An antibody Fv against a MarR family regulator

We begin with an antibody Fv that sits against a mostly helical face of its target, a DNA-binding MarR family transcriptional regulator from Actinomycetota. Nothing here is measured in a lab: every structure and every effect comes from a computed prediction.

The target: MEAVADTLELLRRASLVVASIEDALAGTDLTVDRWRALACIESSPGCSMSDVIDALVIPSTSATRIVDFLVEIGAIFRTVSPRDRRRTTLRLSSHGQALLRDVEPTIVGAIGVKPQSVSPL

The starting design: VH: QVQLKESGPGLVAPSQSLSITCTVSGLPLSEIFLNWVRQPPGKGLEWLGMIGLRGYAAYNSTLKSRLSISKDNSKSQIFLKMNSLQTIDDARYYCVRSDFEEGYLDYWGQGTLVTVSA VL: QAVVTQESALTTSPGETVTLTCRSSTGAIRDGHLANWVQEKPDHLFTGLIGATSNRLPGVPARFSGSLIGDKAALTITGAQTEDEAIYFCALDRLLSWVFGGGTKLTVL

Computed backbone of the complex, before any changes:
């Protein structure tokens, strides 16, 4: 009973945070998941598509569409791994870094979280 | 090695539409990012929009309702269309490459002059 | 919408060092904000000088350098020459757009 109620409250709070971030990103070319993908790639340069799927907890088809759009607008680019030619890795472009910096104050304001050095999970 | 050349109508009647073509040489159009920029006589530069690798276009928000940007990779051409021209649209129109990987506005066309006159 | 502000005009002499500045209305220009500098010479000749705040484009003379000074982007010409008389535009990569400053007219006497 208490575990179910706690889970429902967590889901409610997560939904409210997503809605706040979507409102903050309104008028930009970024959705919450596009922003999450950029942030993931920034923190793990040279990550794979599998790393993005795992980090965002999304279907592979969704990850492909998100990454394809970010490549389309020049925010990220694909490289071939020197160690495995069949493996594609992802890096932020200078433009992708600028996009993250441009939206960061708005996102921080929307969720009220200070951008301090807190260990990510 | 990259060259950009704009071609436009020169003179346009008020309330009519403008169509400008930028022809790209030296690199495949599918691998580069292009912008439209204009300079009214005696004034500064105004960004109009950009086009992505597969045709996604972003526009200056104040002009968005009048603008359309498209491209034809097989012809190495990018197109600007602007509707409902008035004299405030008098300008030299440029296509400009963005190198988003390195963060440059590096190659500029010569520009094409557009005059809106009755 | 962001407004990019530059000095309207500056005057220098051959051999002098001059610095042009670029400020954004939305806040301080940081390393991750991409500032570009573009030169306009007579007959509408535009040449890119600096990208990514500090990277000199190929073929640009070494006397041109880009940097951050406080909250602003800066273009410095060390040892100005008479041919540097031009209008200099700052441009910021902002979301999917470029925001241009009003331009600084540099006179070299």
């Amino acid at each position: 009973m208490e575990a179910v109620a706690d889970t429902l409250e967590l889901l409610r709070r997560a939904s409210l945070v997503v809605a706040s971030i979507e409102d903050a990103l309104a008028g930009t070319d970024l959705t919450v998941d596009r922003w999450r993908a950029l942030a993931c790639i920034e923190s793990s340069p040279g990550c794979s598509m599998s790393d993005v799927i795992d980090a965002l907890v999304i279907p592979s088809t969704s990850a492909t569409r998100i990454v394809d759009f970010l490549v389309e607008i020049g925010a990220i680019f694909r490289t071939v791994s020197p160690r495995d030619r069949r493996r594609t890795t992802l890096r932020l472009s200078s433009h992708g870094q600028a996009l993250l910096r441009d939206v960061e104050p708005t996102i921080v304001g929307a969720i009220g979280v200070k951008p301090q050095s807190v260990s990510p999970l | 090695q990259v060259q950009l050349k704009e071609s436009g109508p020169g003179l346009v009647a008020p309330s009519q539409s403008l169509s400008i073509t930028c022809t790209v040489s030296g690199l495949p159009l599918s691998e580069i990012f292009l912008n439209w920029v204009r300079q009214p006589p005696g004034k500064g530069l105004e960004w109009l929009g950009m086009i992505g690798l597969r045709g996604y276009a972003a526009y200056n928000s104040t002009l968005k309702s009048r603008l359309s940007i498209s491209k034809d990779n097989s012809k190495s051409q990018i197109f600007l269309k602007m509707n409902s021209l008035q004299t405030i649209d008098d300008a030299r129109y440029y296509c400009v490459r963005s190198d988003f990987e390195e963060g440059y506005l590096d190659y500029w066309g010569q520009g094409t002059l557009v005059t809106v006159s009755a | 919408q962001a407004v990019v502000t530059q000095e309207s005009a500056l005057t220098t002499s051959p051999g002098e060092t001059v610095t042009l500045t670029c400020r954004s209305s939305t806040g301080a220009i940081r390393d991750g904000h991409l500032a570009n500098w573009v030169q306009e010479k007579p007959d509408h000749l535009f040449t890119g000088l600096i990208g990514a705040t500090s990277n000199r484009l190929p073929g640009v003379p070494a006397r041109f350098s880009g940097s951050l000074i406080g909250d602003k982007a800066a273009l410095t010409i060390t040892g100005a020459q008479t041919e540097d008389e031009a209008i200099y535009f700052c441009a910021l990569d902002r979301l999917l757009s470029w925001v241009f400053g009003g331009g600084t007219k540099l006179t070299v006497l």

Binder residues carry H: for the heavy chain or L: for the light, and numbering runs sequentially along each chain. Residues without a prefix belong to the target, so H95 is a target histidine.

The second heavy loop gathers backbone hydrogen bonds around E72, while H:Y56 lies against D29, F69, E72 and I73. The third heavy loop bonds to the backbone of S94 and H95, and the light chain follows that helix out to D102. We compare each mutant with the parent sequence, meaning the best design so far.

1. The predicted effect of H:S98T with L:D93L on binding is neutral. Neither side chain at H:98 holds a steady contact. L:93 trades its hydrogen bond to H95 for packing, L:L95 gains a backbone hydrogen bond to H95, and H:E101 loses one to S94. These exchanges may cancel, and we keep the parent sequence.

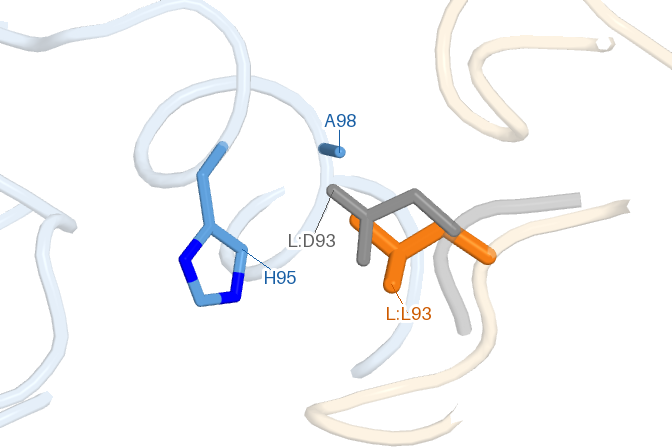
L:D93L beside H95 and A98, with the old side chain gray, the new one orange and target residues blue. Dashes in these pictures mark polar contacts in a single prediction; only those that persist from model to model count as bonds in the text.

2. The mutant with H:Y56R and L:L34A is predicted to bind about as well as the parent sequence, which stays. The arginine forms a salt bridge with D29 and keeps F69 and E72, but gives up I73. The alanine only grazes S94 and A98, where leucine packs. Perhaps the new charge pair offsets the lost packing.

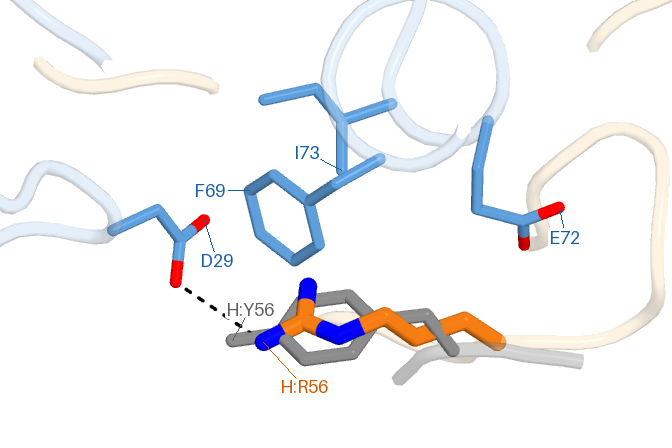
H:Y56R with target D29, F69, E72 and I73.

3. We assess H:L53M, H:R54Y and H:G55N, and the modelled binder underperforms the parent sequence. The tyrosine rests on V71 and E72, but its mutated neighbours lose steady contact, and all three positions give up their backbone hydrogen bonds to E72. That suggests the loop's shape matters more than added bulk.

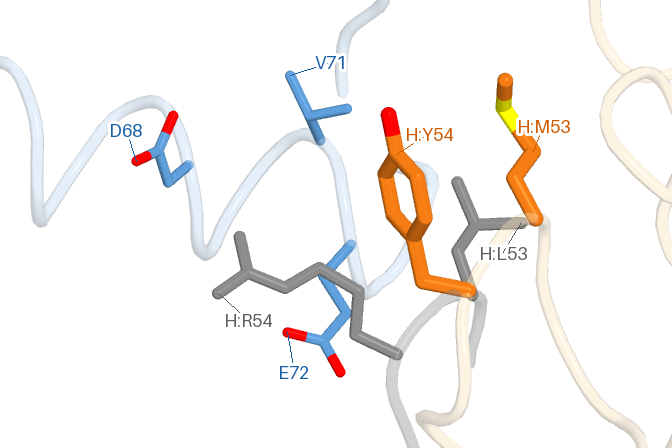
H:R54Y and H:L53M with target D68, V71 and E72.

4. In the presence of H:F100Q and H:E102P, predicted binding appears diminished. The phenylalanine's backbone bonds to S94 and H95 disappear, and the glutamine merely brushes F77. The proline settles against G74 and H95. Since proline restricts the backbone, it may be rearranging the loop.

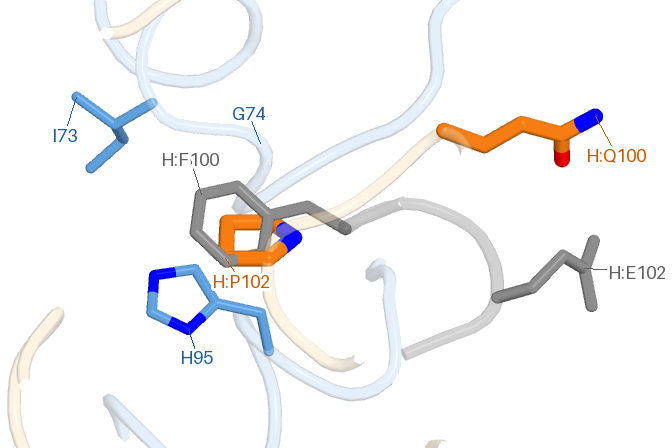
H:F100Q and H:E102P with target I73, G74 and H95, the old binder laid onto the new pose.

5. In the mutant with H:G52D and L:R94L, predicted recognition of the target is far poorer. No reliable pose emerges, so we can only reason from the parent sequence. There, H:G52 lies close to E72, where an aspartate could crowd or repel, and L:R94 makes a salt bridge with D102 that leucine cannot form.

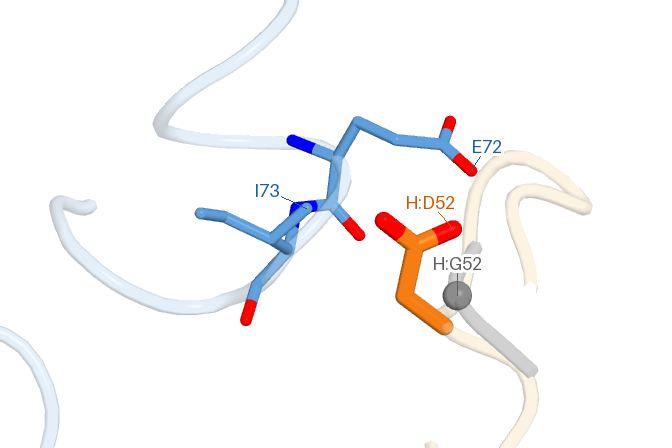
H:G52D with target E72 and I73, the mutant laid onto the earlier design's pose.

6. As for H:F100Q with L:D93N, predicted binding improves. This time the glutamine hydrogen-bonds to the backbone of I73, lies against G74 and H95, and keeps the backbone bond to H95. L:N93 loses the aspartate's hydrogen bond to H95. An amide can satisfy backbone groups that a phenyl ring cannot, which may explain the gain, though neither mutation is tested alone. Both enter the parent sequence.

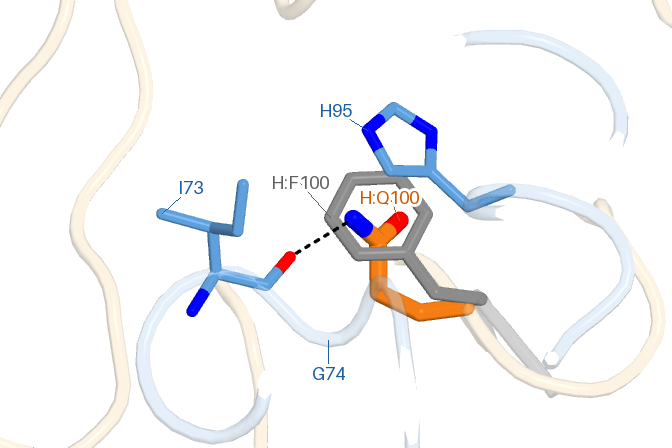
H:F100Q with target I73, G74 and H95.

7. The computed effect of H:G52S with H:R54P on binding is strongly negative, and the complex has no trustworthy pose. In the parent sequence, H:R54 packs against E72 and bonds to it through its backbone. Proline lacks a backbone NH, and serine adds bulk where glycine has none, so either could disturb this turn.

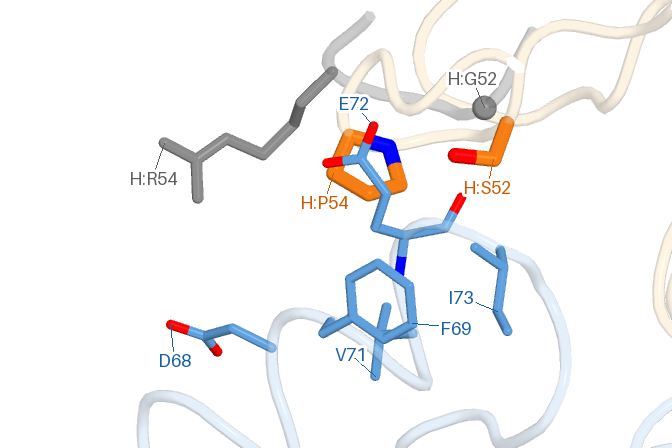
H:R54P and H:G52S with target D68, F69, V71, E72 and I73, the mutant laid onto the earlier design's pose.

8. The mutant carrying H:E101Y, H:E102N and L:L34Y is predicted to be a far worse binder than the parent sequence. Its placement is too uncertain to read contacts from. H:E101 normally fits against F77 and S94, and L:L34 against S94, H95 and A98, so tyrosines may be too large for this stretch.

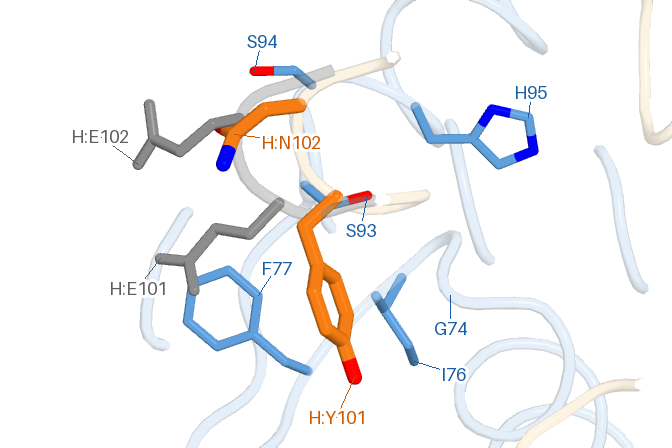
H:E101Y and H:E102N with target G74, I76, F77, S93, S94 and H95.

9. We assess H:S98V with L:G32S, and the modelled binder outperforms the parent sequence. The serine packs against R101, which glycine only skims, and L:L96 gains contact with L99. H:V98 has no steady target contact, so any contribution from it is probably indirect. We carry both mutations forward.

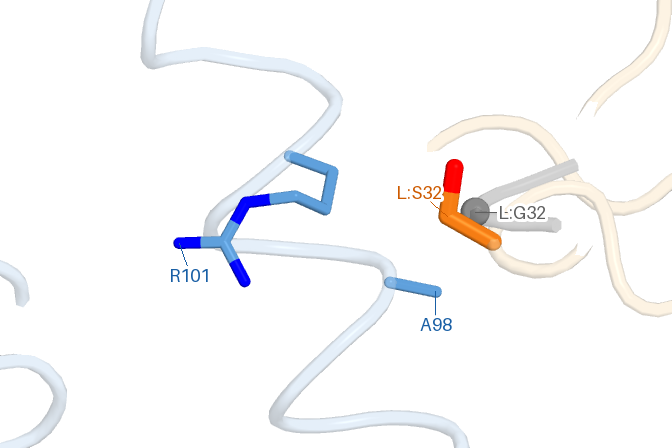
L:G32S with target A98 and R101.

10. In the presence of H:G52K and H:R54K, predicted binding appears greatly diminished. H:K54 keeps the arginine's contacts, and H:K52 even adds a salt bridge with D29 and packing on E72 and I73. But H:Y56 loses its packing on D29 and F69, and H:G55 its bond to E72. The lysine at H:52 seems to displace its neighbours.

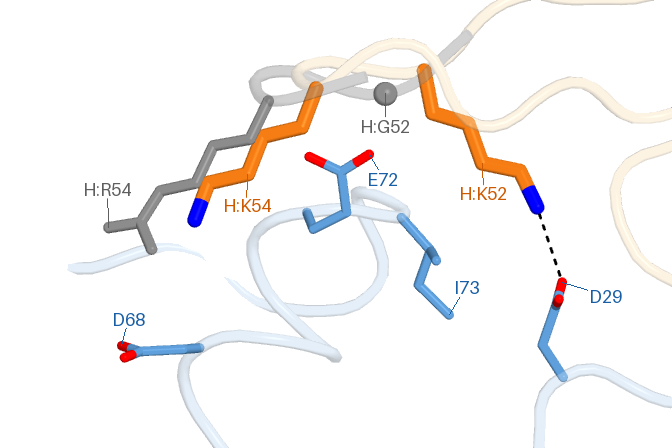
H:G52K and H:R54K with target D29, D68, E72 and I73.

11. In the mutant with H:L53F and H:Y56N, computed recognition is far poorer, with no dependable pose. Asparagine is probably too short to cover the tyrosine's patch of D29, F69, E72 and I73, and phenylalanine may fit poorly where leucine meets V71. We cannot separate the two.

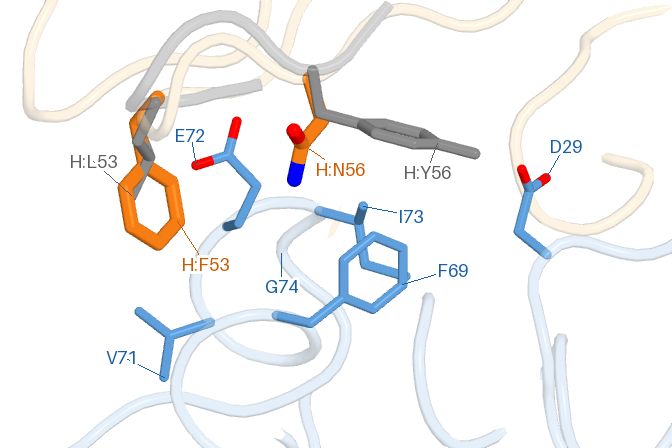
H:Y56N and H:L53F with target D29, F69, V71, E72, I73 and G74, the mutant laid onto the earlier design's pose.

12. As for H:A58I, H:E101D and H:E102K, predicted binding improves. The isoleucine reaches D29, where alanine makes no steady contact. The aspartate keeps F77 and S94 and restores a salt bridge with R91, seen in the starting design but absent from the parent sequence. H:K102, like the glutamate, hardly meets S94. The added packing and charge pair plausibly help, and all three mutations join the parent sequence.

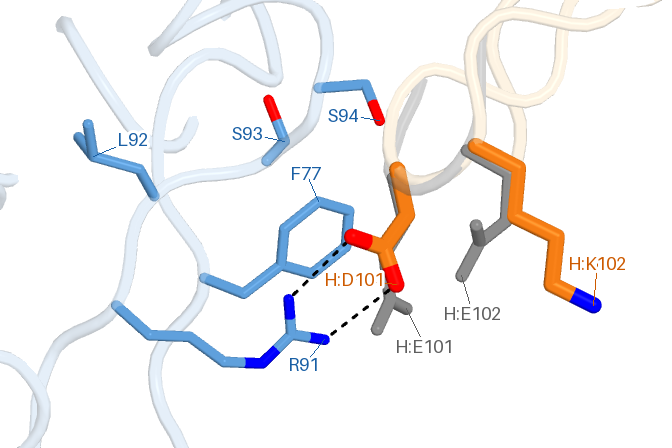
H:E101D and H:E102K with target F77, R91, L92, S93 and S94.

13. The predicted effect of L:L34V, L:L95I and L:L96I is strongly negative. The valine loses leucine's packing along S94, H95 and A98. L:I95 exchanges T28 for L99, and L:I96 leaves I73 and H95 while picking up D29. All remain hydrophobic, so reach and branching next to the backbone are the likely trouble.

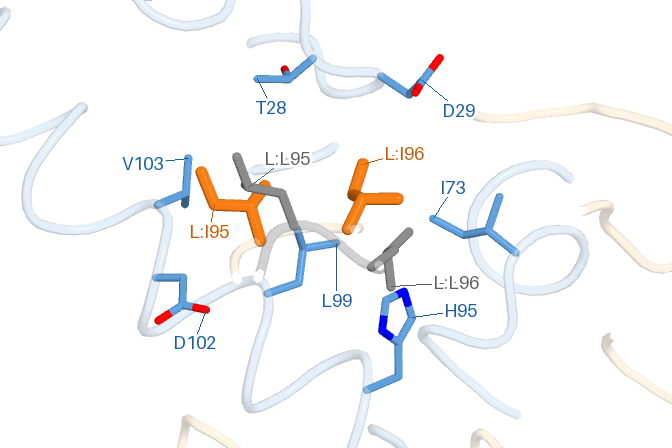
L:L95I and L:L96I with target T28, D29, I73, H95, L99, D102 and V103.

14. The mutant with H:V98T and H:D99T is predicted to be a worse binder than the parent sequence. Both positions only brush H95, before and after, so the contacts do not explain this result.

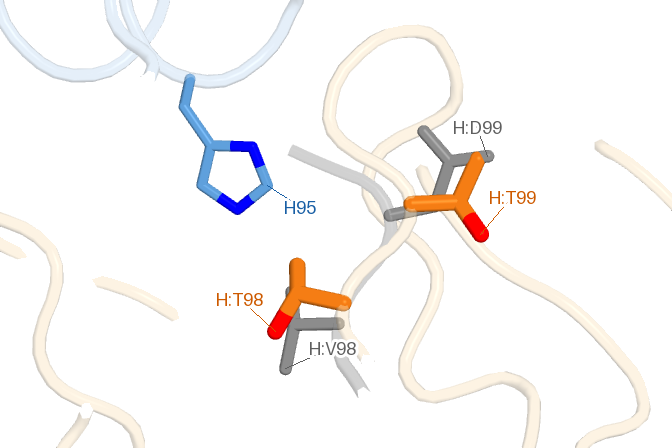
H:V98T and H:D99T with target H95.

15. We assess H:Y56H with L:L96V, and the modelled binder underperforms the parent sequence. Histidine keeps F69 and E72 but loses D29 and I73. Valine keeps I73 but loses H95 and L99. Both smaller side chains appear to fall short of the surface they need to cover.

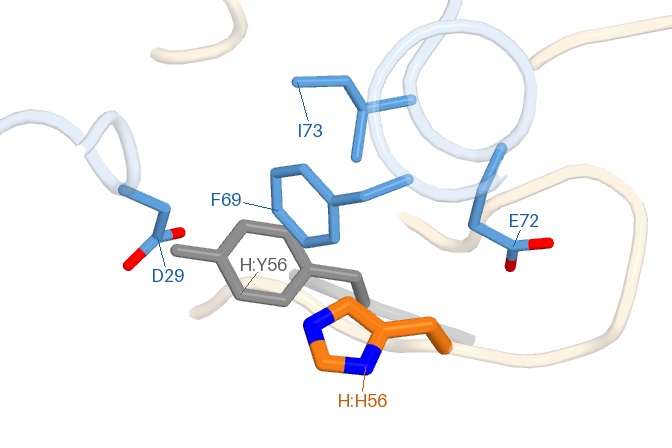
H:Y56H with target D29, F69, E72 and I73.

The best design overall is mutant 12: VH: QVQLKESGPGLVAPSQSLSITCTVSGLPLSEIFLNWVRQPPGKGLEWLGMIGLRGYAIYNSTLKSRLSISKDNSKSQIFLKMNSLQTIDDARYYCVRVDQDKGYLDYWGQGTLVTVSA VL: QAVVTQESALTTSPGETVTLTCRSSTGAIRDSHLANWVQEKPDHLFTGLIGATSNRLPGVPARFSGSLIGDKAALTITGAQTEDEAIYFCALNRLLSWVFGGGTKLTVL

It carries H:A58I, H:S98V, H:F100Q, H:E101D, H:E102K, L:G32S and L:D93N. It is predicted to bind far better than the starting design, and its interface is modelled with confidence.

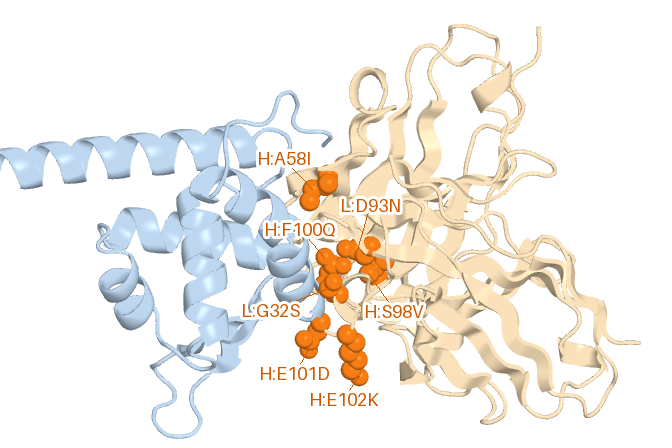
The whole final complex, with the target pale blue, the binder pale orange and side chains that differ from the start as orange spheres.

So what does this target want from a binder? The mutations come in groups, so preferences at single positions remain inferences. Around E72, the predictions favor a loop that keeps its backbone hydrogen bonds from H:53 through H:56, with glycine at H:52 and H:F33 nearby on I73 and G74. H:56 seems to need a long side chain whose polar tip reaches D29, either tyrosine or possibly arginine, and isoleucine at H:58 adds packing there.

In the third heavy loop, the predictions favor glutamine at H:100 for the backbone of I73, aspartate at H:101 for R91, and intact backbone bonds to S94 and H95. On the light chain, they favor leucines at L:34, L:95 and L:96, serine at L:32 against R101, and keeping L:R94 beside D102. They argue against any side chain tried at H:52, prolines in these heavy loops, shorter residues at H:56, tyrosines crowded around S94, and replacing the light-chain leucines with beta-branched residues.